# Editing a minibinder against CbuK_1603

The site on CbuK_1603, a nucleoid-associated protein from Coxiella burnetii, posed a problem of mixed chemistry. Its helices displayed methionine, leucine and alanine among lysine, glutamine and glutamate, so a binder had to cover nonpolar surface while accommodating polar neighbours.

Target sequence: MIGGKFNLGSLMKNAKKIQEMMQKAQDELAKIRVTGESGAGMVKLTMTAQHEVVEMNLDDELLKESKEVIEDLIKAALNDANQKILKITQEKMMSAGSLFGGNESDNEET

Starting binder, 66 residues: SEREELLAFAREFVRFFARENGIELTPMMRRGMETPEGAIYVLPEMSKSQEQFERELARFVAAAAQ

Computed backbone of the complex, before any changes:
Amino acid sequence: MIGGKFNLGSLMKNAKKIQEMMQKAQDELAKIRVTGESGAGMVKLTMTAQHEVVEMNLDDELLKESKEVIEDLIKAALNDANQKILKITQEKMMSAGSLFGGNESDNEET
Amino acid sequence: SEREELLAFAREFVRFFARENGIELTPMMRRGMETPEGAIYVLPEMSKSQEQFERELARFVAAAAQ
Repeated sequence: MIGGKFNLGSLMKNAKKIQEMMQKAQDELAKIRVTGESGAGMVKLTMTAQHEVVEMNLDDELLKESKEVIEDLIKAALNDANQKILKITQEKMMSAGSLFGGNESDNEET
Repeated sequence: SEREELLAFAREFVRFFARENGIELTPMMRRGMETPEGAIYVLPEMSKSQEQFERELARFVAAAAQ
């Protein structure tokens, strides 16, 4: 039962705050980049923590390989990047959960 | 406190979102929801788009206001 836990004023305030925090989190994730690699570096790609591929580089020697090999290495590089992103997002969930002993109480001035 | 109210809201919204979309909350997600800041990283993991997030938030607020 959802309605018994919140009053209307609190609902609107918290909904706005959650929207702001979500936007901030998405902006932060969009700035985080990982490099996914495969084939001893013959495929290197850059992906944001929002899963946008923003750069891809294929070594010229790779282009001499079969279509199947090229496809396999691209898939492997993408999976490598995704694994790195997963670690980052898990670390942020854990860090955010443990960071409240920090300097929040020291911000008196403002 | 306002922080405790925000956390309660965030936790209920995450649970609502998960139920409405058939998402199983992982142990990592549950630990992240112990704070408002942790919860903000659970939401991007569940949401496939800003549209879905906004829709579910509006639905949650409407349900909670009854």

Every structure and binding outcome here was computed, with no experimental measurement. Each variant edited the parent sequence, meaning the best binder so far.

## Arg3Glu + Glu45Pro + Gln50Leu

This variant ranked level with the starting binder. In binder helix 3, Pro45 still touched target Thr89 but lost glutamate's hydrogen bond to it and contact with target Met93. Binder positions 3 and 50 remained peripheral.

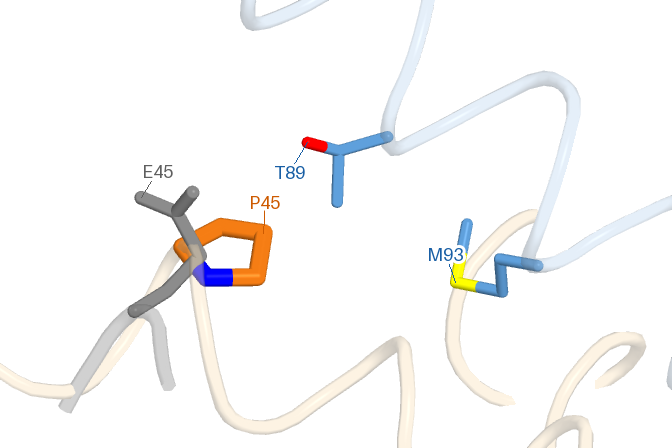
Glu45Pro beside target Thr89 and Met93, with the old side chain gray, the new orange and target residues blue. Dashes in these pictures mark polar contacts in a single prediction; the text follows the consensus of the predictions, so the two can differ.

## Arg3Glu + Tyr41Phe + Ala64Met

Predicted binding was essentially unchanged. Phe41, in binder helix 3, exchanged target Leu29 for Met93, while Met64, in helix 4, exchanged target Ile2 for Phe6. Both traded one nonpolar partner for another.

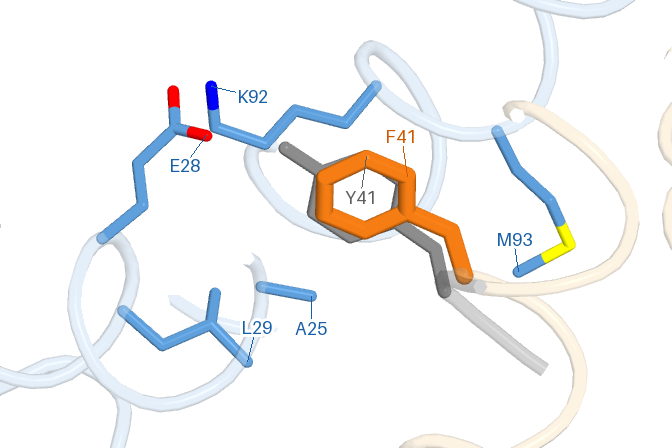
Tyr41Phe beside target Ala25, Leu29, Lys92 and Met93.

## Met29Leu + Glu45Ser

These edits left the ranking about where it was. Binder Leu29 had no stable partner, and Ser45 only grazed target Thr89. Glutamate's hydrogen bond again appeared dispensable.

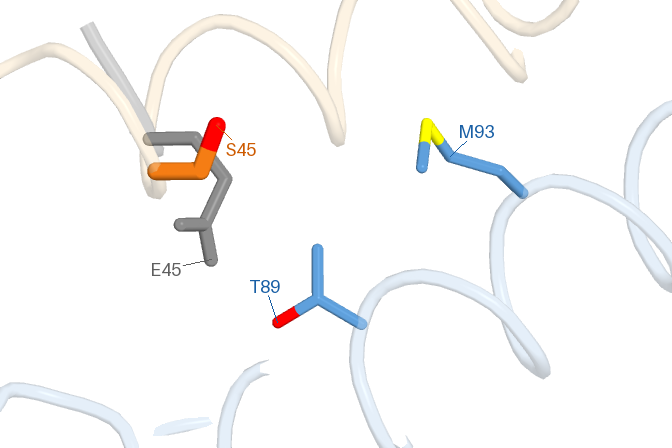
Glu45Ser near target Thr89 and Met93.

## Leu6His + Gln50His

The histidines made no appreciable difference to the ranking. In binder helix 1, Leu6 had rested against target Asn14, Lys17 and Ile18. His6 hydrogen-bonded to the asparagine, kept the others and reached target Met21. Binder His50 stayed marginal.

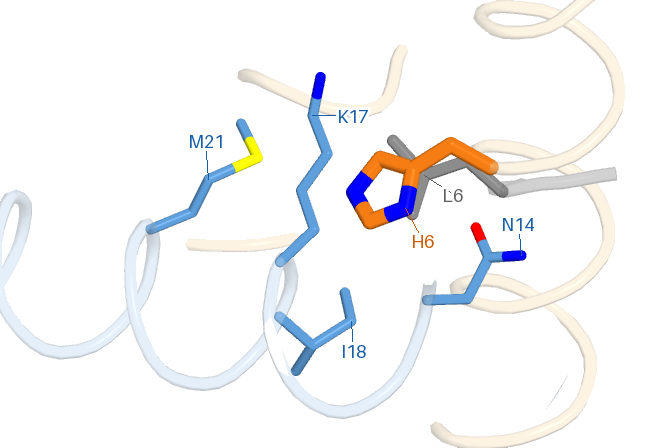
Leu6His beside target Asn14, Lys17, Ile18 and Met21.

## Ile40Val + Pro44Leu

This pair was predicted to bind far better and became the parent sequence. In binder helix 3, Pro44 had touched target Met22 and Leu29, whereas Leu44 lay against Met22, Ala25 and Gln26. Binder Val40 kept target Met21 and added Met22.

Proline lacks the backbone hydrogen used in helical bonding, so replacing it may have steadied the helix while supplying a side chain suited to this largely nonpolar patch. Neither edit was tested alone.

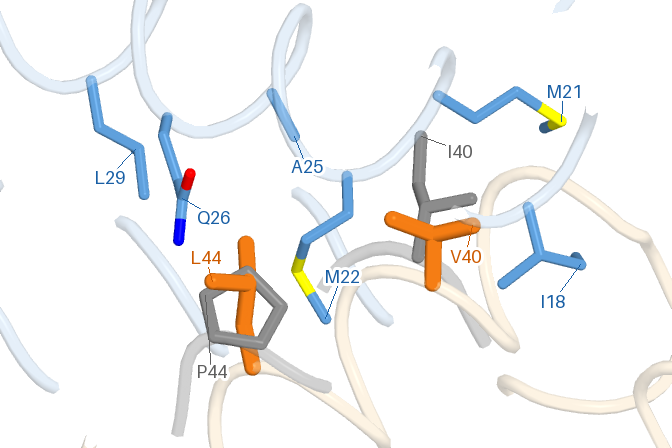
Ile40Val + Pro44Leu against target Met21, Met22, Ala25, Gln26 and Leu29.

## Leu6Gln + Leu43Ile + Phe60Val

The variant ranked alongside the new parent sequence. Binder Gln6 made a backbone hydrogen bond with target Asn14 but lost Ile18. Binder Ile43 settled against target Met22, and the smaller Val60 still reached target Ile2.

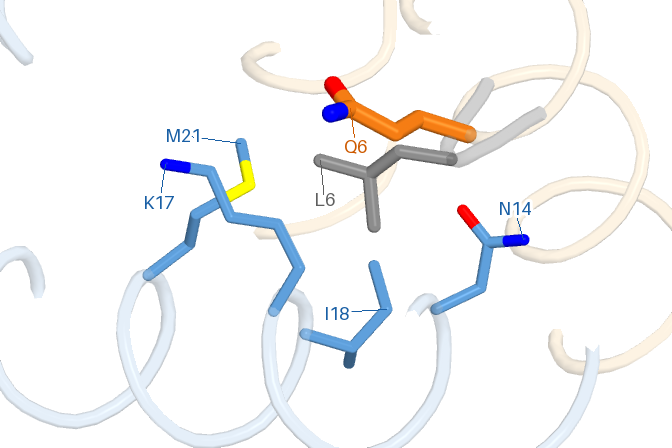
Leu6Gln near target Asn14, Lys17 and Ile18.

## Leu6Met + Met29Val

Predicted binding held steady. Binder Met6 preserved leucine's contacts, as suited a similarly nonpolar residue. Val29, in binder helix 2, largely withdrew from target Met93 without evident cost.

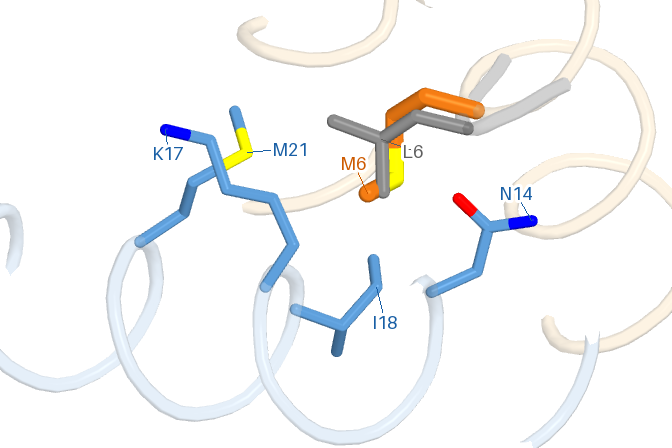
Leu6Met near target Asn14, Lys17 and Ile18.

## Glu2Asp + Ala8Glu + Tyr41Leu

This combination ranked neither better nor worse. Binder Leu41 lost target Ala25, Leu29 and tyrosine's hydrogen bond to Glu28, but kept Lys92 and Met93 and gained Leu99, suggesting that a ring was optional. Binder Asp2 retained the salt bridge to target Lys13, while Glu8 lost target Phe6.

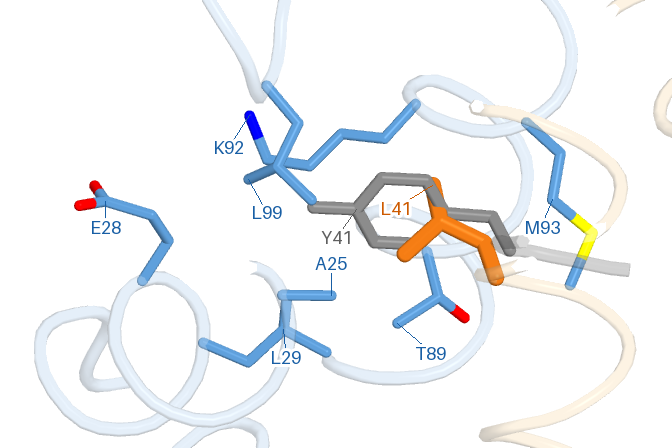
Tyr41Leu among target Ala25, Glu28, Lys92, Met93 and Leu99.

## Glu34Gly + Glu45Leu

The variant ranked better, and both edits were carried forward. Binder Glu45 had by then contacted only target Met93; Leu45 spanned Thr89, Gln90 and Met93. Leucine probably covered their nonpolar portions without the cost of stripping water from a carboxylate. Binder position 34 had no persistent contact either way, although glycine could have contributed through the backbone.

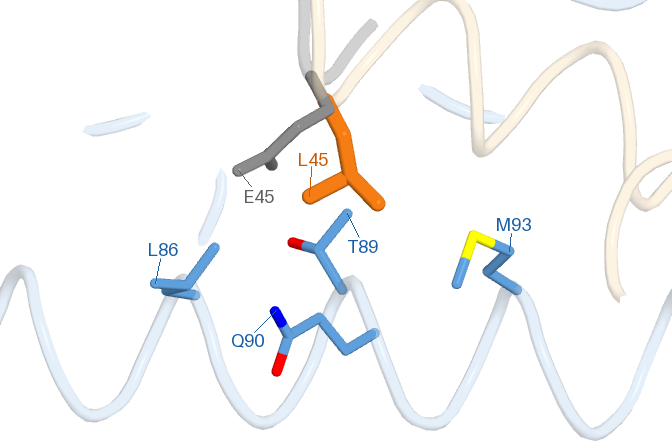
Glu45Leu against target Thr89, Gln90 and Met93.

## Leu6Trp + Pro36Tyr + Gln66Ser

No clear change in predicted binding followed. Tyr36, in binder helix 3, engaged target Lys17, Ile18 and Met21 and hydrogen-bonded to the Ile18 backbone. Binder Trp6 retained only target Lys17, so gains and losses may have cancelled. The binder's terminal Ser66 had no lasting partner.

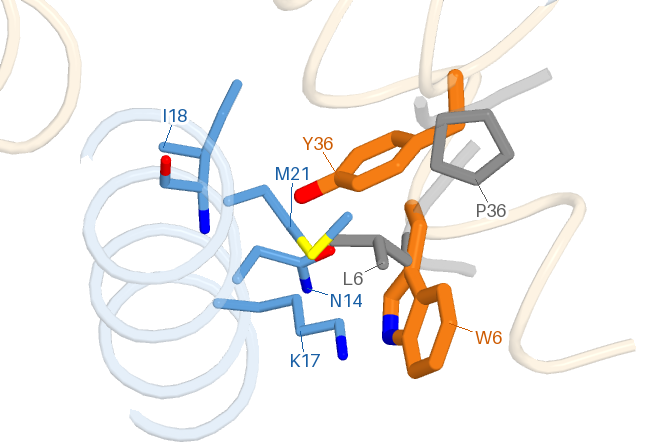
Leu6Trp + Pro36Tyr near target Asn14, Lys17, Ile18 and Met21.

## Tyr41Phe + Gln50Arg

This pair roughly matched the parent sequence in rank. Binder Phe41 preserved the ring's packing but lost the hydrogen bond to target Glu28. Arg50, in binder helix 4, kept a hydrogen bond to target Gln26, added another to Gln23 and touched Met22, with no net benefit.

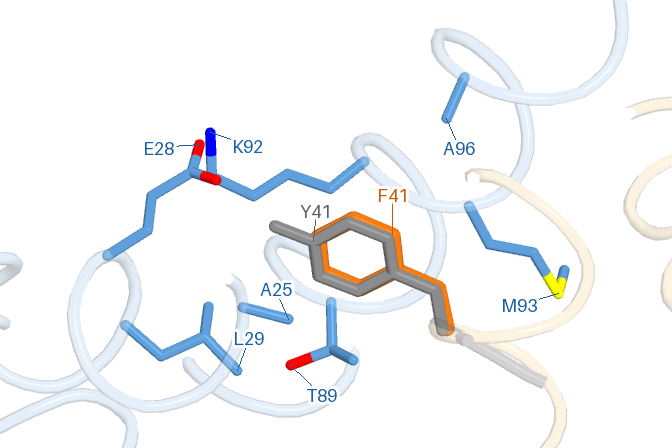
Tyr41Phe among target Ala25, Glu28, Lys92, Met93 and Ala96.

## Tyr41Trp + Leu44Val + Ala64Glu

The ranking hardly moved. Binder Trp41 spread onto target Leu29 and Thr89, perhaps compensating for the shorter Val44, which kept target Met22 but left Ala25 and Gln26. Binder Glu64 added hydrogen bonds to the target backbone at Gly4 and Lys5.

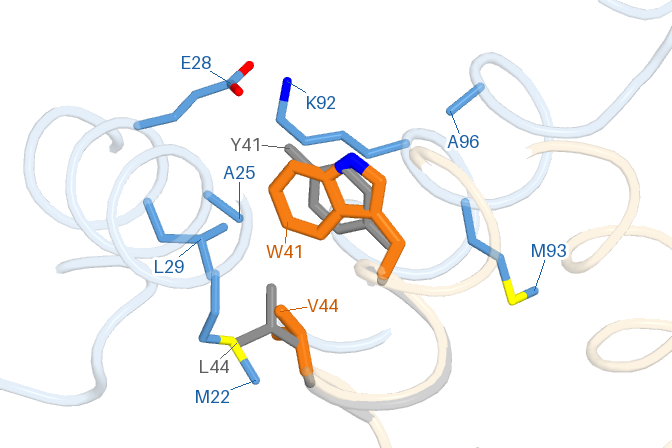
Tyr41Trp + Leu44Val near target Met22, Ala25, Leu29 and Met93.

## Glu5Tyr + Phe9Val + Val40Leu

This variant was predicted to bind worse and was dropped. In binder helix 1, Phe9 had spanned target Phe6, Leu11, Asn14, Ala15 and Ile18; Val9 reached only Phe6 and Asn14. Binder Tyr5 gained contacts and Leu40 kept valine's partners, making lost nonpolar coverage at position 9 the likeliest cause, though it was not isolated.

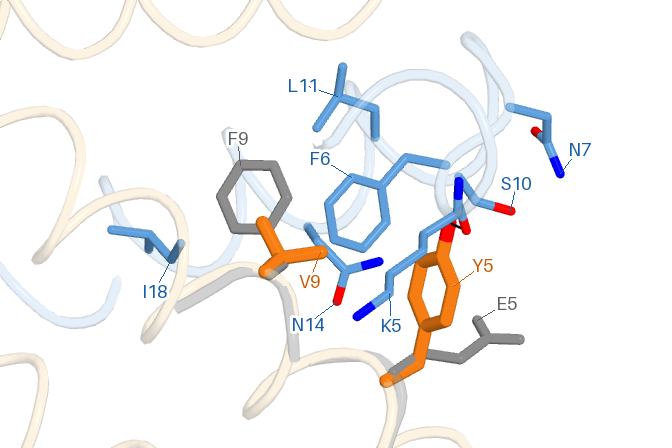
Glu5Tyr + Phe9Val near target Phe6, Leu11, Asn14 and Ile18.

## Tyr41Phe + Leu44Ile + Gln50Arg

Together these ranked slightly better and entered the parent sequence. Binder Phe41 and Ile44 both gained target Leu29, with isoleucine giving up the polar Gln26. Binder Arg50 again hydrogen-bonded to target Gln23 and Gln26. Because Tyr41Phe + Gln50Arg had been neutral on the same parent sequence, Leu44Ile seemed to tip the balance in this combination, perhaps through a closer nonpolar fit.

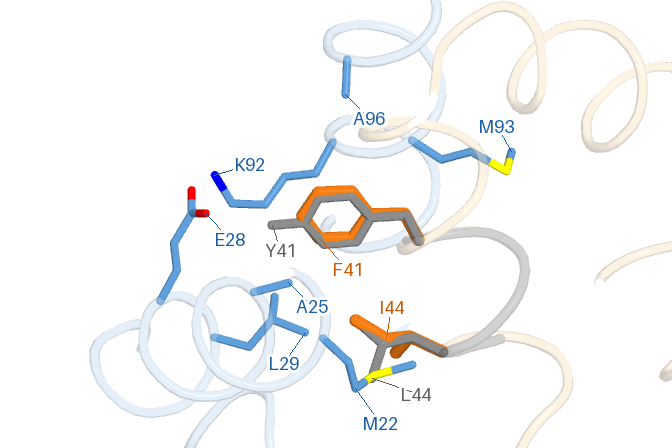
Tyr41Phe + Leu44Ile against target Met22, Ala25, Leu29 and Met93.

## Arg50Ile + Val61Ile

Predicted binding stayed much the same. Binder Ile50 lost arginine's hydrogen bonds, while Ile61, also in helix 4, settled against target Ala15. Either those bonds contributed little or gains elsewhere offset their loss.

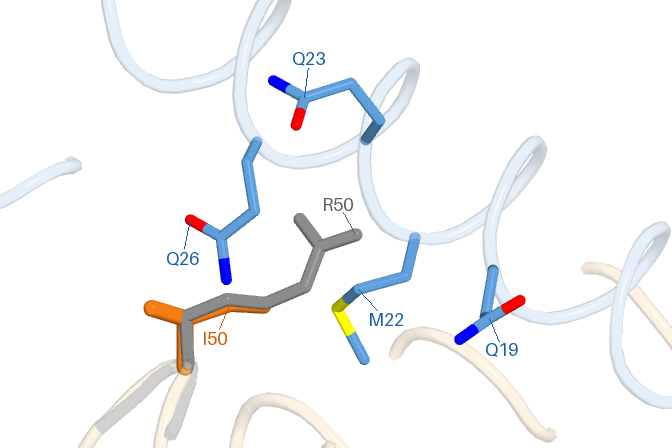
Arg50Ile near target Met22, Gln23 and Gln26.

## Phe41Tyr + Leu45Glu

These reversions ranked worse and were not kept. Binder Tyr41 regained its hydrogen bond to target Glu28, and Glu45 hydrogen-bonded to target Thr89 but lost leucine's packing against Thr89 and Gln90. Since tyrosine and phenylalanine had seemed interchangeable, replacing leucine with a charged residue was the more probable cause.

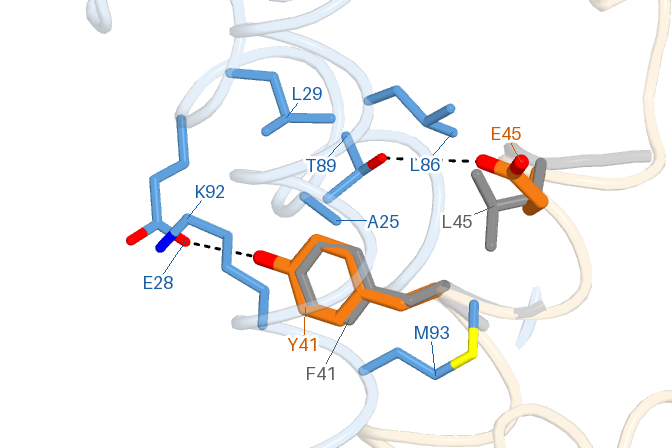
Phe41Tyr + Leu45Glu near target Glu28, Thr89 and Met93.

## The final design and the target's preferences

The best design carried Glu34Gly + Ile40Val + Tyr41Phe + Pro44Ile + Glu45Leu + Gln50Arg. It ranked far better than the start, with a confidently predicted interface.

Final sequence: SEREELLAFAREFVRFFARENGIELTPMMRRGMGTPEGAVFVLILMSKSREQFERELARFVAAAAQ

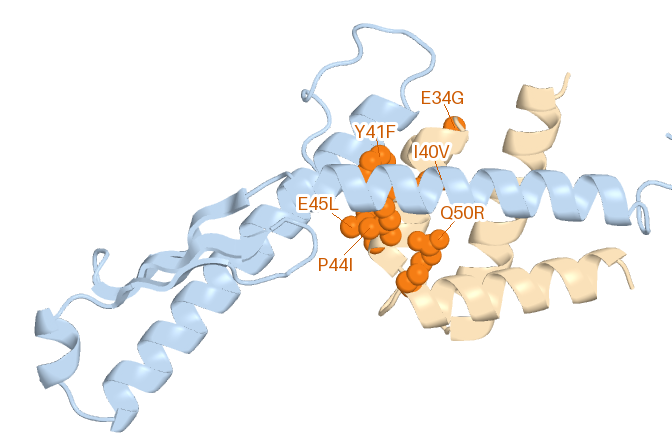
The final complex, with the target pale blue, the binder pale orange and changed side chains as orange spheres.

The predictions favored a nonpolar face on binder helix 3: valine at 40 against target Met21 and Met22, a branched aliphatic residue at 44 near target Met22, Ala25 and Leu29, and leucine at 45 across target Thr89, Gln90 and Met93. Binder position 41 accepted aromatic residues or leucine, and position 9 appeared to need phenylalanine's bulk.

Binder Met28, Phe53 and Leu57 also lined the interface but were never varied, while positions 6 and 50 tolerated diverse chemistry. Extra hydrogen bonds brought no consistent predicted gain. As far as combined edits could show, the binder residues to avoid were proline at 44, glutamate, serine or proline in place of Leu45, and a small side chain at 9.